The target was a nucleotidyltransferase domain-containing protein, possibly a single domain of it.

Target sequence: MKYKESYQRLLEKVLKLAEAYYKDRLISFVLFGSVARDSFRPDSDIDILIVAEPLPQGRIRRVEEFVNNVERQLEDDLRELEGQGIYPFLSPIFKTPEEVKRGSPLFLDMIYDAKILFDKGGFFRRYLEGLRERLKALGAKRVFRGSGWYWILKPDYRFGERIEL

Starting minibinder sequence: MPAYRVVATLTDFDDDEVELEYDLDTDDVEVALEQFADLMERFARFAEENDLDLEVELQDNGGTVIAVFFSYGYRRYRRRRQ

Predicted structure:
Amino acid sequence: MKYKESYQRLLEKVLKLAEAYYKDRLISFVLFGSVARDSFRPDSDIDILIVAEPLPQGRIRRVEEFVNNVERQLEDDLRELEGQGIYPFLSPIFKTPEEVKRGSPLFLDMIYDAKILFDKGGFFRRYLEGLRERLKALGAKRVFRGSGWYWILKPDYRFGERIEL
Amino acid sequence: MPAYRVVATLTDFDDDEVELEYDLDTDDVEVALEQFADLMERFARFAEENDLDLEVELQDNGGTVIAVFFSYGYRRYRRRRQ
């Protein structure tokens, strides 16, 4: 059977463990990247945005908290998948709600393809709807180049014009 | 005074940041976009090889962001550590 079913089962377990550890701190759990687009290989990363409050200061501490309290509970599952030639790698990114509201180019890549797996009160869904509306009003578009893409924020831009996201 | 510039920001795992700025010698936004895309690809390769977060912006001389590219280097850093 395809490795994609193994990724789905692993992702469901990751969400369950994250819910159990973060509890009321967890605001959103969002899948993005190649797994969300269903364009991934057996060794692709699982890109996850975790919105939570509070979070420790700095990327290193946020990742250490996740590794020690969530990812370590998956060691046997990951080892079993390796035995089947399947090498998922958890790639979490952590933001507080305030950090989400400030915006990030990261969120531009979530507009079309992200899958929101948990979302307290619709927090992240509403954020993305607002961002999507802003981009639509500007006429923003993705331009694919190589294996990635960039964004032209306003294709009918005139020199000196201001653009706000 | 150049009409357009490309600003590349590279950030490592410890959140140390370097910003590089390149004035473009064109007044044509379509030419500027092509130069932006070429620089973006070179920076993306460099960032990938060095596990850096990358943001590349095309700006006009008033600082307006016309185009943007972002890639996140953190996952490559974690792979090397495991």

All structures and effects described here were predicted by computation and assessed at the binding interface, rather than measured.

## Mutant 1: positions 40 and 70

Met40→Gln/Phe70→Ala left predicted affinity about level with the starting design, which served as the first reference. In binder helix 1, Met40 had rested against target Arg145 and Tyr150, which glutamine only grazed. In strand 4, the small Ala70 reached target Pro105 but not Leu106. Binder Tyr72 picked up Leu106, possibly offsetting the loss. Neither replacement was kept.

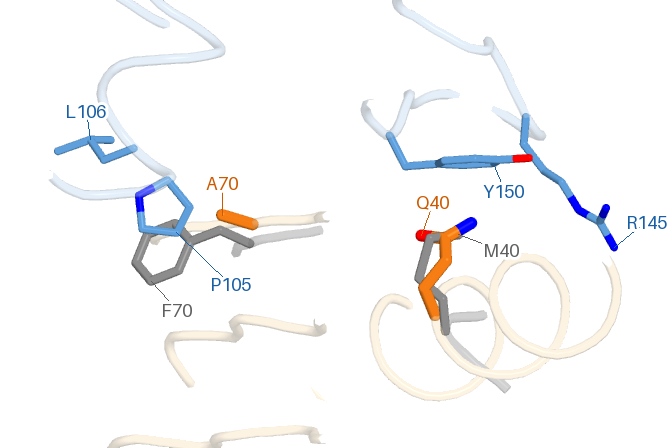
Phe70→Ala and Met40→Gln, with old side chains in gray, new ones in orange, and target Pro105, Leu106, Arg145 and Tyr150 in blue. Each close-up shows one of several predicted models, with close polar atoms joined by dashes; the description keeps to bonds found in a majority of the models.

## Mutant 2: positions 13, 70 and 72

Phe13→Tyr/Phe70→Val/Tyr72→Asn was expected to neither help nor hurt, and the reference stood. The binder's loop residue 13 remained aromatic and stayed against target Ile60. Val70 retained target Pro105 but lost Leu106, while Asn72 gave up most of the tyrosine's contact with target Ile93. Large rings at 70 and 72 appeared dispensable here.

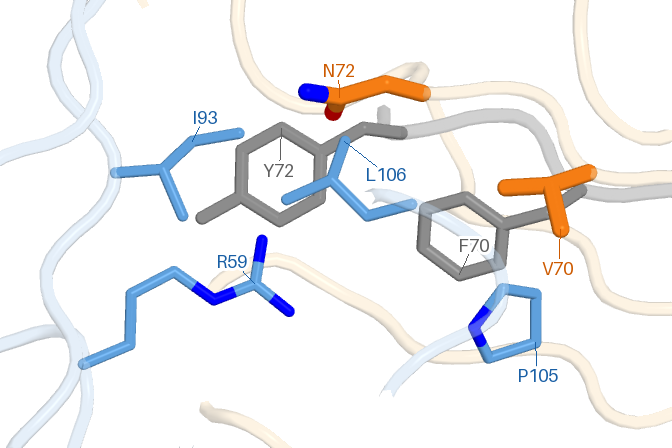
Phe70→Val and Tyr72→Asn beside target Arg59, Ile93, Pro105 and Leu106.

## Mutant 3: positions 3, 8 and 75

Predicted affinity held steady with Ala3→Pro/Ala8→Val/Arg75→Gly, which was not adopted. Pro3 lay against target Phe159 as alanine had, and binder position 8 made no lasting contact either way. In helix 2, Arg75 had formed salt bridges with target Asp45 and Asp47. Glycine erased them, suggesting that they added little, as is common when water competes for charged groups.

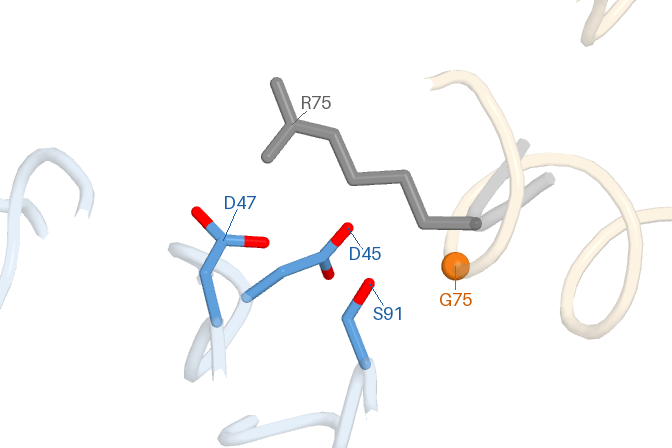
Arg75→Gly near target Asp45, Asp47 and Ser91.

## Mutant 4: positions 36 and 79

Phe36→Leu/Arg79→Gln decreased predicted affinity and was discarded. Leu36, in helix 1, still met target Tyr150. In helix 2, Arg79 had paired with target Asp45, hydrogen-bonded to the Asp43 backbone and leaned on Phe89, and glutamine sustained none of this. Either that loss or the smaller side chain at 36 could have been responsible.

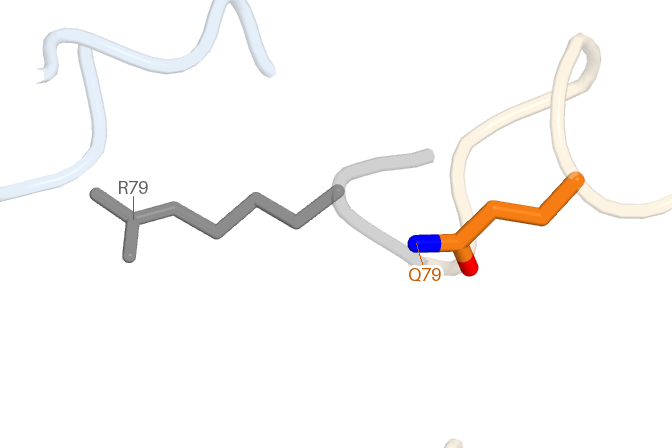
Arg79→Gln, with the old binder overlaid on the new pose and no target residue near enough to draw.

## Mutant 5: positions 12, 36 and 79

With Asp12→Glu/Phe36→Leu/Arg79→Tyr, predicted affinity was essentially unchanged, so the reference remained. Leu36 stayed on target Tyr150, Tyr79 lost the arginine's contacts, and Glu12 only brushed target Arg59. Binder Asp38 and Glu41 also lost their salt bridges to target Arg145. New packing of binder Phe13 against target Arg59 and Val63 may have compensated.

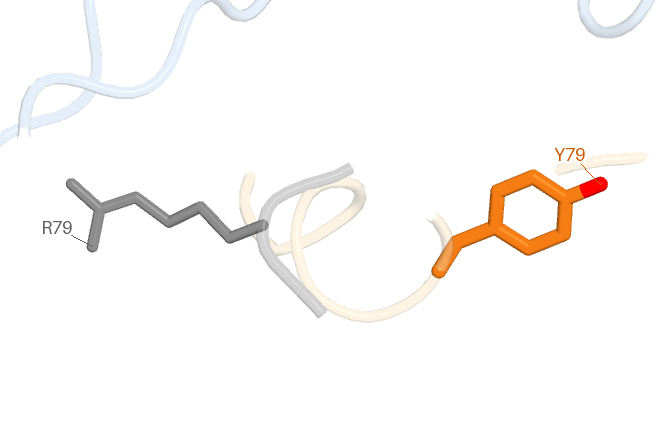
Arg79→Tyr, with the old binder superimposed on the new pose and no target residue within drawing range.

## Mutant 6: positions 12 and 79

Asp12→Glu/Arg79→Lys increased predicted affinity and became the reference. Glu12, in strand 1, preserved a backbone hydrogen bond to target Arg59. Its neighbor Phe13 gained its own backbone bond to that arginine and settled against target Arg59 and Val63. Lys79 held no stable contact, so the old arginine's interactions were evidently not essential. The closer fit around Phe13 plausibly explained the gain, though neither replacement was tested alone.

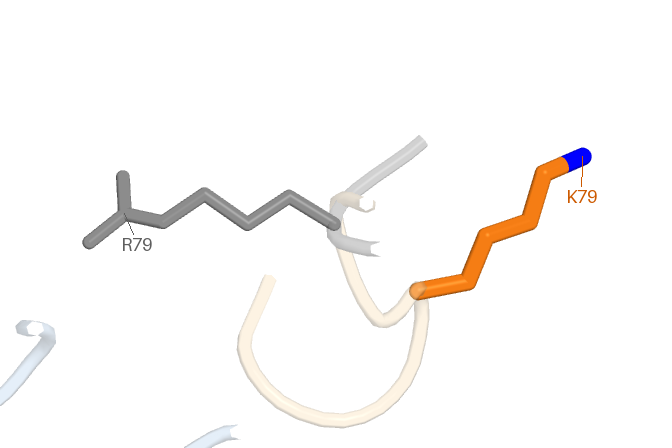
Arg79→Lys, with the old binder laid over the new pose and no target residue close enough to appear.

## Mutant 7: positions 15, 33 and 67

Asp15→Leu/Leu33→Glu/Ala67→Asn was expected to hurt greatly and was dropped. In strand 2, leucine could not reproduce Asp15's salt bridge and hydrogen bond to target Arg59, and the backbone bonds from binder Glu12 and Phe13 vanished too. In helix 1, Glu33 scarcely reached target Ile152, putting a charge where leucine had supplied a nonpolar partner. These losses apparently outweighed Asn67's new packing against target Tyr150 and Ile152.

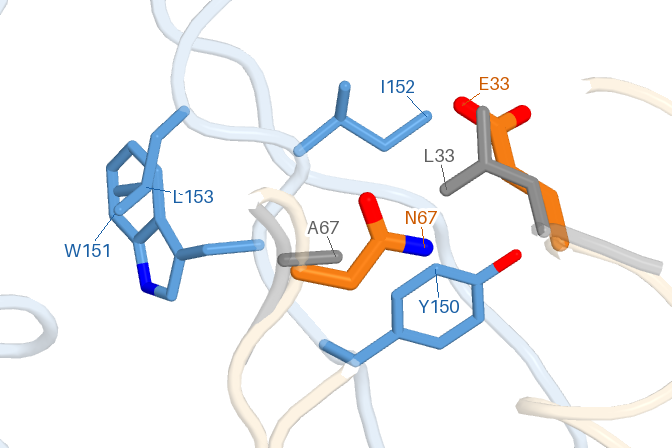
Ala67→Asn and Leu33→Glu alongside target Tyr150, Trp151, Ile152 and Leu153.

## Mutant 8: positions 33 and 55

Leu33→Ile/Glu55→Ile brought an increase in predicted affinity, and both replacements joined the reference. Ile33 kept target Ile152 and also reached Tyr150. In strand 3, Ile55 sat against target Pro105 as glutamate had, but offered a hydrocarbon surface better matched to the proline ring. Binder Val68 also closed onto Pro105. Improved nonpolar packing at either site was a reasonable explanation.

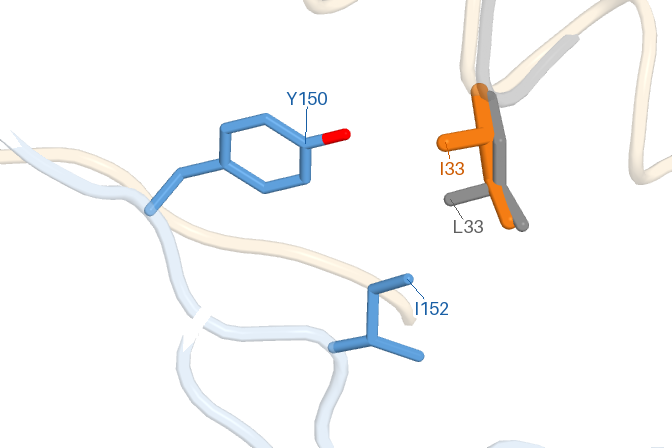
Leu33→Ile with target Tyr150 and Ile152.

## Mutant 9: positions 12 and 78

For Glu12→Gln/Arg78→Thr, predicted affinity decreased, and the reference was retained. Gln12 lost the backbone hydrogen bond to target Arg59, and binder Asp15 lost its salt bridge to the same residue. In helix 2, Thr78 exchanged a salt bridge with target Glu71 for contact with Phe89. Weaker charge pairing at either site may have contributed.

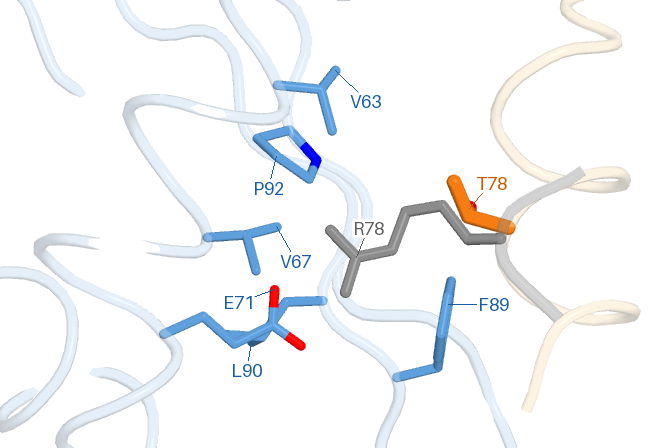
Arg78→Thr among target Val63, Val67, Glu71, Phe89, Leu90 and Pro92.

## Mutant 10: positions 53, 70 and 74

Asp53→Glu/Phe70→His/Tyr74→Phe was expected to help and was carried forward as the reference. Glu53, in strand 3, maintained the salt bridge to target Arg59, and His70 covered target Pro105 and Leu106 as phenylalanine had. The binder's loop residue 74 moved from target Val63, Ser91 and Pro92 onto Arg59, where binder Tyr72 added packing and a hydrogen bond. Arginine's flat, charged end pairs well with aromatic rings, so this enclosure may have supplied the benefit, although no single replacement could be credited.

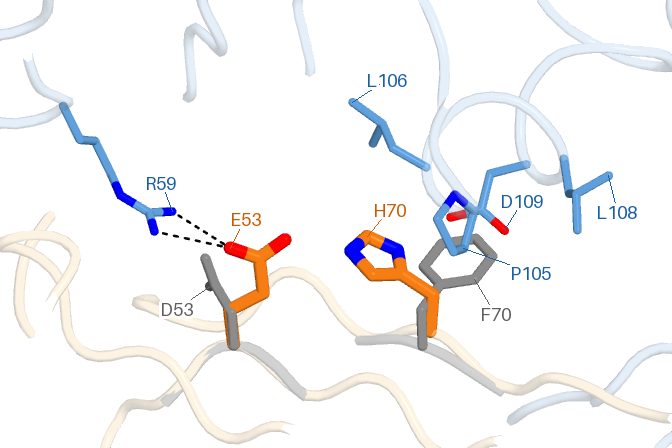
Phe70→His and Asp53→Glu with target Arg59, Pro105, Leu106, Leu108 and Asp109.

## Mutant 11: positions 53 and 68

Glu53→Tyr/Val68→Tyr sharply decreased predicted affinity and was not kept. Tyr53 abandoned the salt bridge to target Arg59 and merely skimmed Leu106. In strand 4, Tyr68 preserved backbone pairing with target Trp151, but its side chain lay on Leu108 and Trp151 instead of Pro105. Binder Phe13 also lost its packing against target Arg59, Ile60 and Val63. The missing charge, the added bulk or both may have unseated this region.

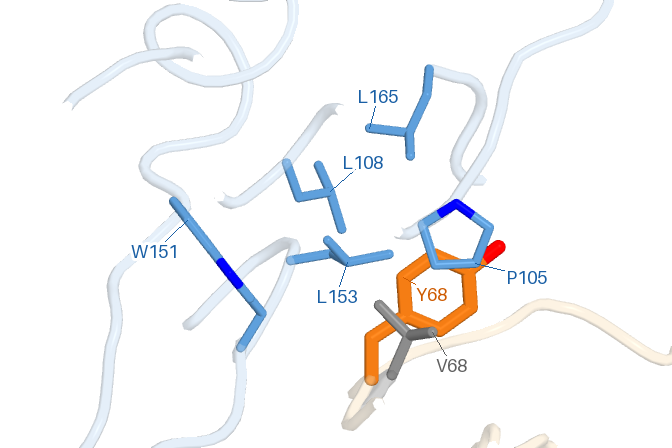
Val68→Tyr near target Pro105, Leu108, Trp151, Leu153 and Leu165.

## Mutant 12: positions 3, 74 and 75

Ala3→Arg/Phe74→Trp/Arg75→Gly made little difference to predicted affinity, leaving the reference in place. Arg3 still met target Phe159, and binder Arg75 had little contact left to lose. Trp74 found no stable partner, and binder Tyr72 left target Arg59 while gaining Phe32. The aromatic enclosure of Arg59 therefore seemed replaceable, which weakened it as an explanation for mutant 10.

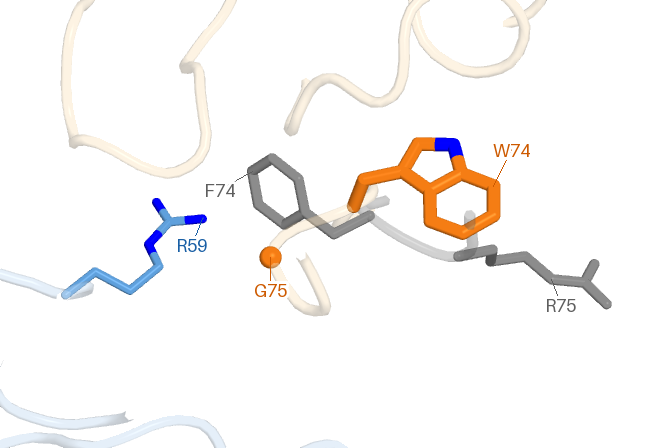
Arg75→Gly and Phe74→Trp near target Arg59, with the old binder overlaid on the new pose.

## Mutant 13: positions 70 and 79

His70→Phe/Lys79→Arg restored two starting residues with no appreciable change in predicted affinity. Either ring at binder position 70 covered target Pro105 and Leu106. Arg79 kept lysine's current contact with target Phe89 and recovered its bonds to Asp45 and the Asp43 backbone. Extra polar contacts from helix 2 again seemed to count for little, and the reference kept His70 and Lys79.

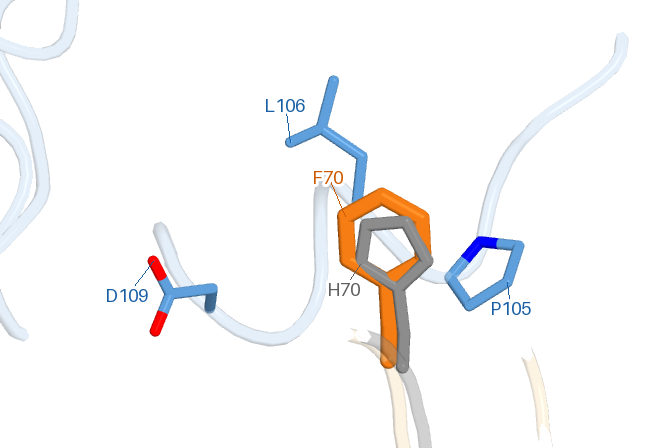
His70→Phe beside target Pro105, Leu106 and Asp109.

## Mutant 14: positions 72 and 81

The expected effect of Tyr72→Asn/Arg81→Leu was neutral, and it was set aside. Asn72 remained against target Ile93 but released Arg59. In helix 2, Arg81 had touched target Val67, paired with Glu71 and bonded to the Leu90 backbone, whereas leucine only grazed Val63. A new hydrogen bond from binder His70 to target Asp109 may have compensated, but the contacts did not fully explain this tolerance.

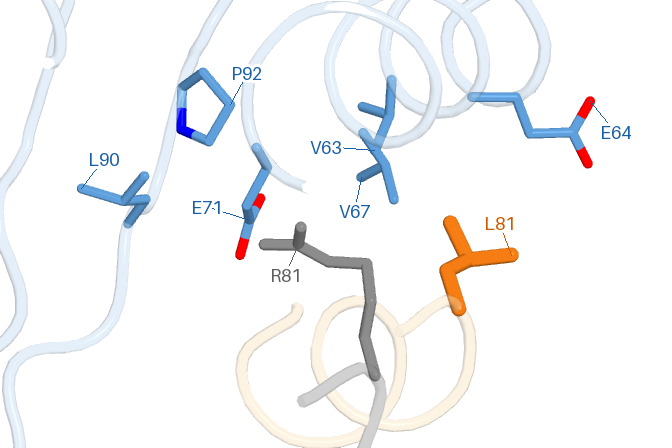
Arg81→Leu among target Val63, Glu64, Val67, Glu71, Leu90 and Pro92.

## Mutant 15: positions 37 and 41

Ala37→Leu/Glu41→His produced a large decrease in predicted affinity and was rejected. Leu37 still touched target Tyr150, while His41 offered target Arg145 a hydrogen bond in place of a salt bridge. Elsewhere on binder helix 1, Asp38 and Glu34 lost their bridges to that arginine, and Met40 lost its packing there. Mutant 5 had tolerated a partial loss of these bridges, so the fuller loss here, or crowding by leucine, may have mattered.

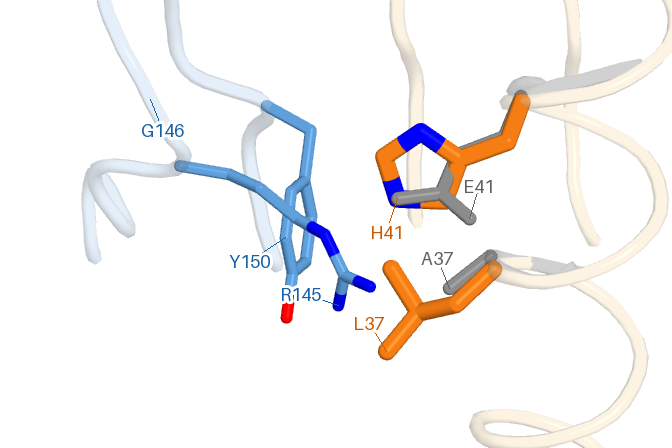
Ala37→Leu and Glu41→His with target Arg145, Gly146 and Tyr150.

## Mutant 16: positions 3 and 79

Predicted affinity stayed about the same with Ala3→Gly/Lys79→Glu, which was not carried forward. Gly3 largely withdrew from target Phe159, but binder Pro2 moved in. Glu79 rested on target Phe89 as lysine had, suggesting that this contact did not depend on the sign of the charge.

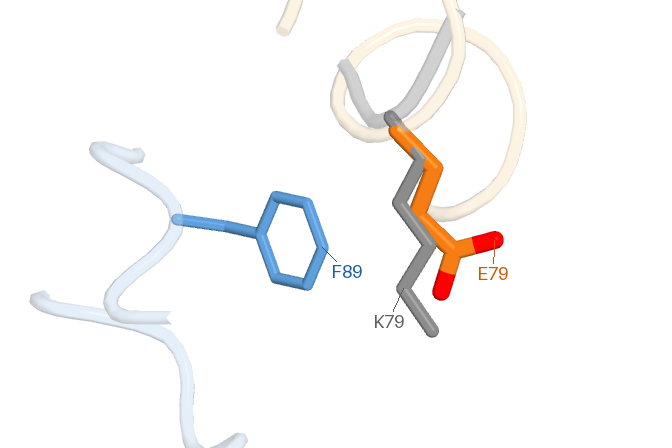
Lys79→Glu beside target Phe89.

## The resulting design

Mutant 10 was the best overall, with predicted affinity far above the start and a confidently modelled interface. It carried Asp12→Glu/Leu33→Ile/Asp53→Glu/Glu55→Ile/Phe70→His/Tyr74→Phe/Arg79→Lys.

Final sequence: MPAYRVVATLTEFDDDEVELEYDLDTDDVEVAIEQFADLMERFARFAEENDLELIVELQDNGGTVIAVFHSYGFRRYRKRRQ

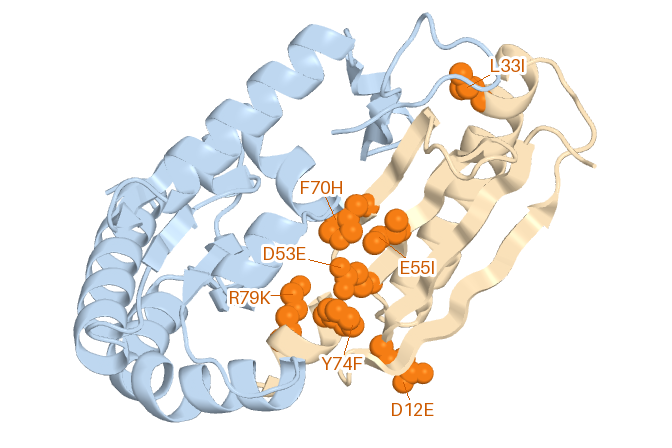
The whole final complex, with the target in pale blue, the binder in pale orange and side chains that differ from the start as orange spheres.

The predictions favored acidic partners for two target arginines. Binder Asp15 and Glu53 paired with Arg59, while Phe13, next to the retained Glu12, packed against that residue and target Ile60 and Val63. Binder Glu34, Asp38 and Glu41 surrounded Arg145. Every large decrease disturbed one of these groups, although always alongside other changes.

They also favored well-fitted nonpolar side chains: binder Ile33 on target Ile152, Phe36 and Ala37 on target Tyr150, and Ile55 and Val68 on target Pro105. The backbones of binder Ile66 and Val68 paired with target Leu153 and Trp151 in both the starting and final designs. Binder positions 3, 70, 72 and 75 accepted varied side chains, and position 79 showed no consistent charge preference.

On this evidence, the changes to avoid in the binder were removing the acids at 12, 15, 41 or 53, placing a charge at 33, and adding bulk at 37 or 68, with caution also warranted at Arg78.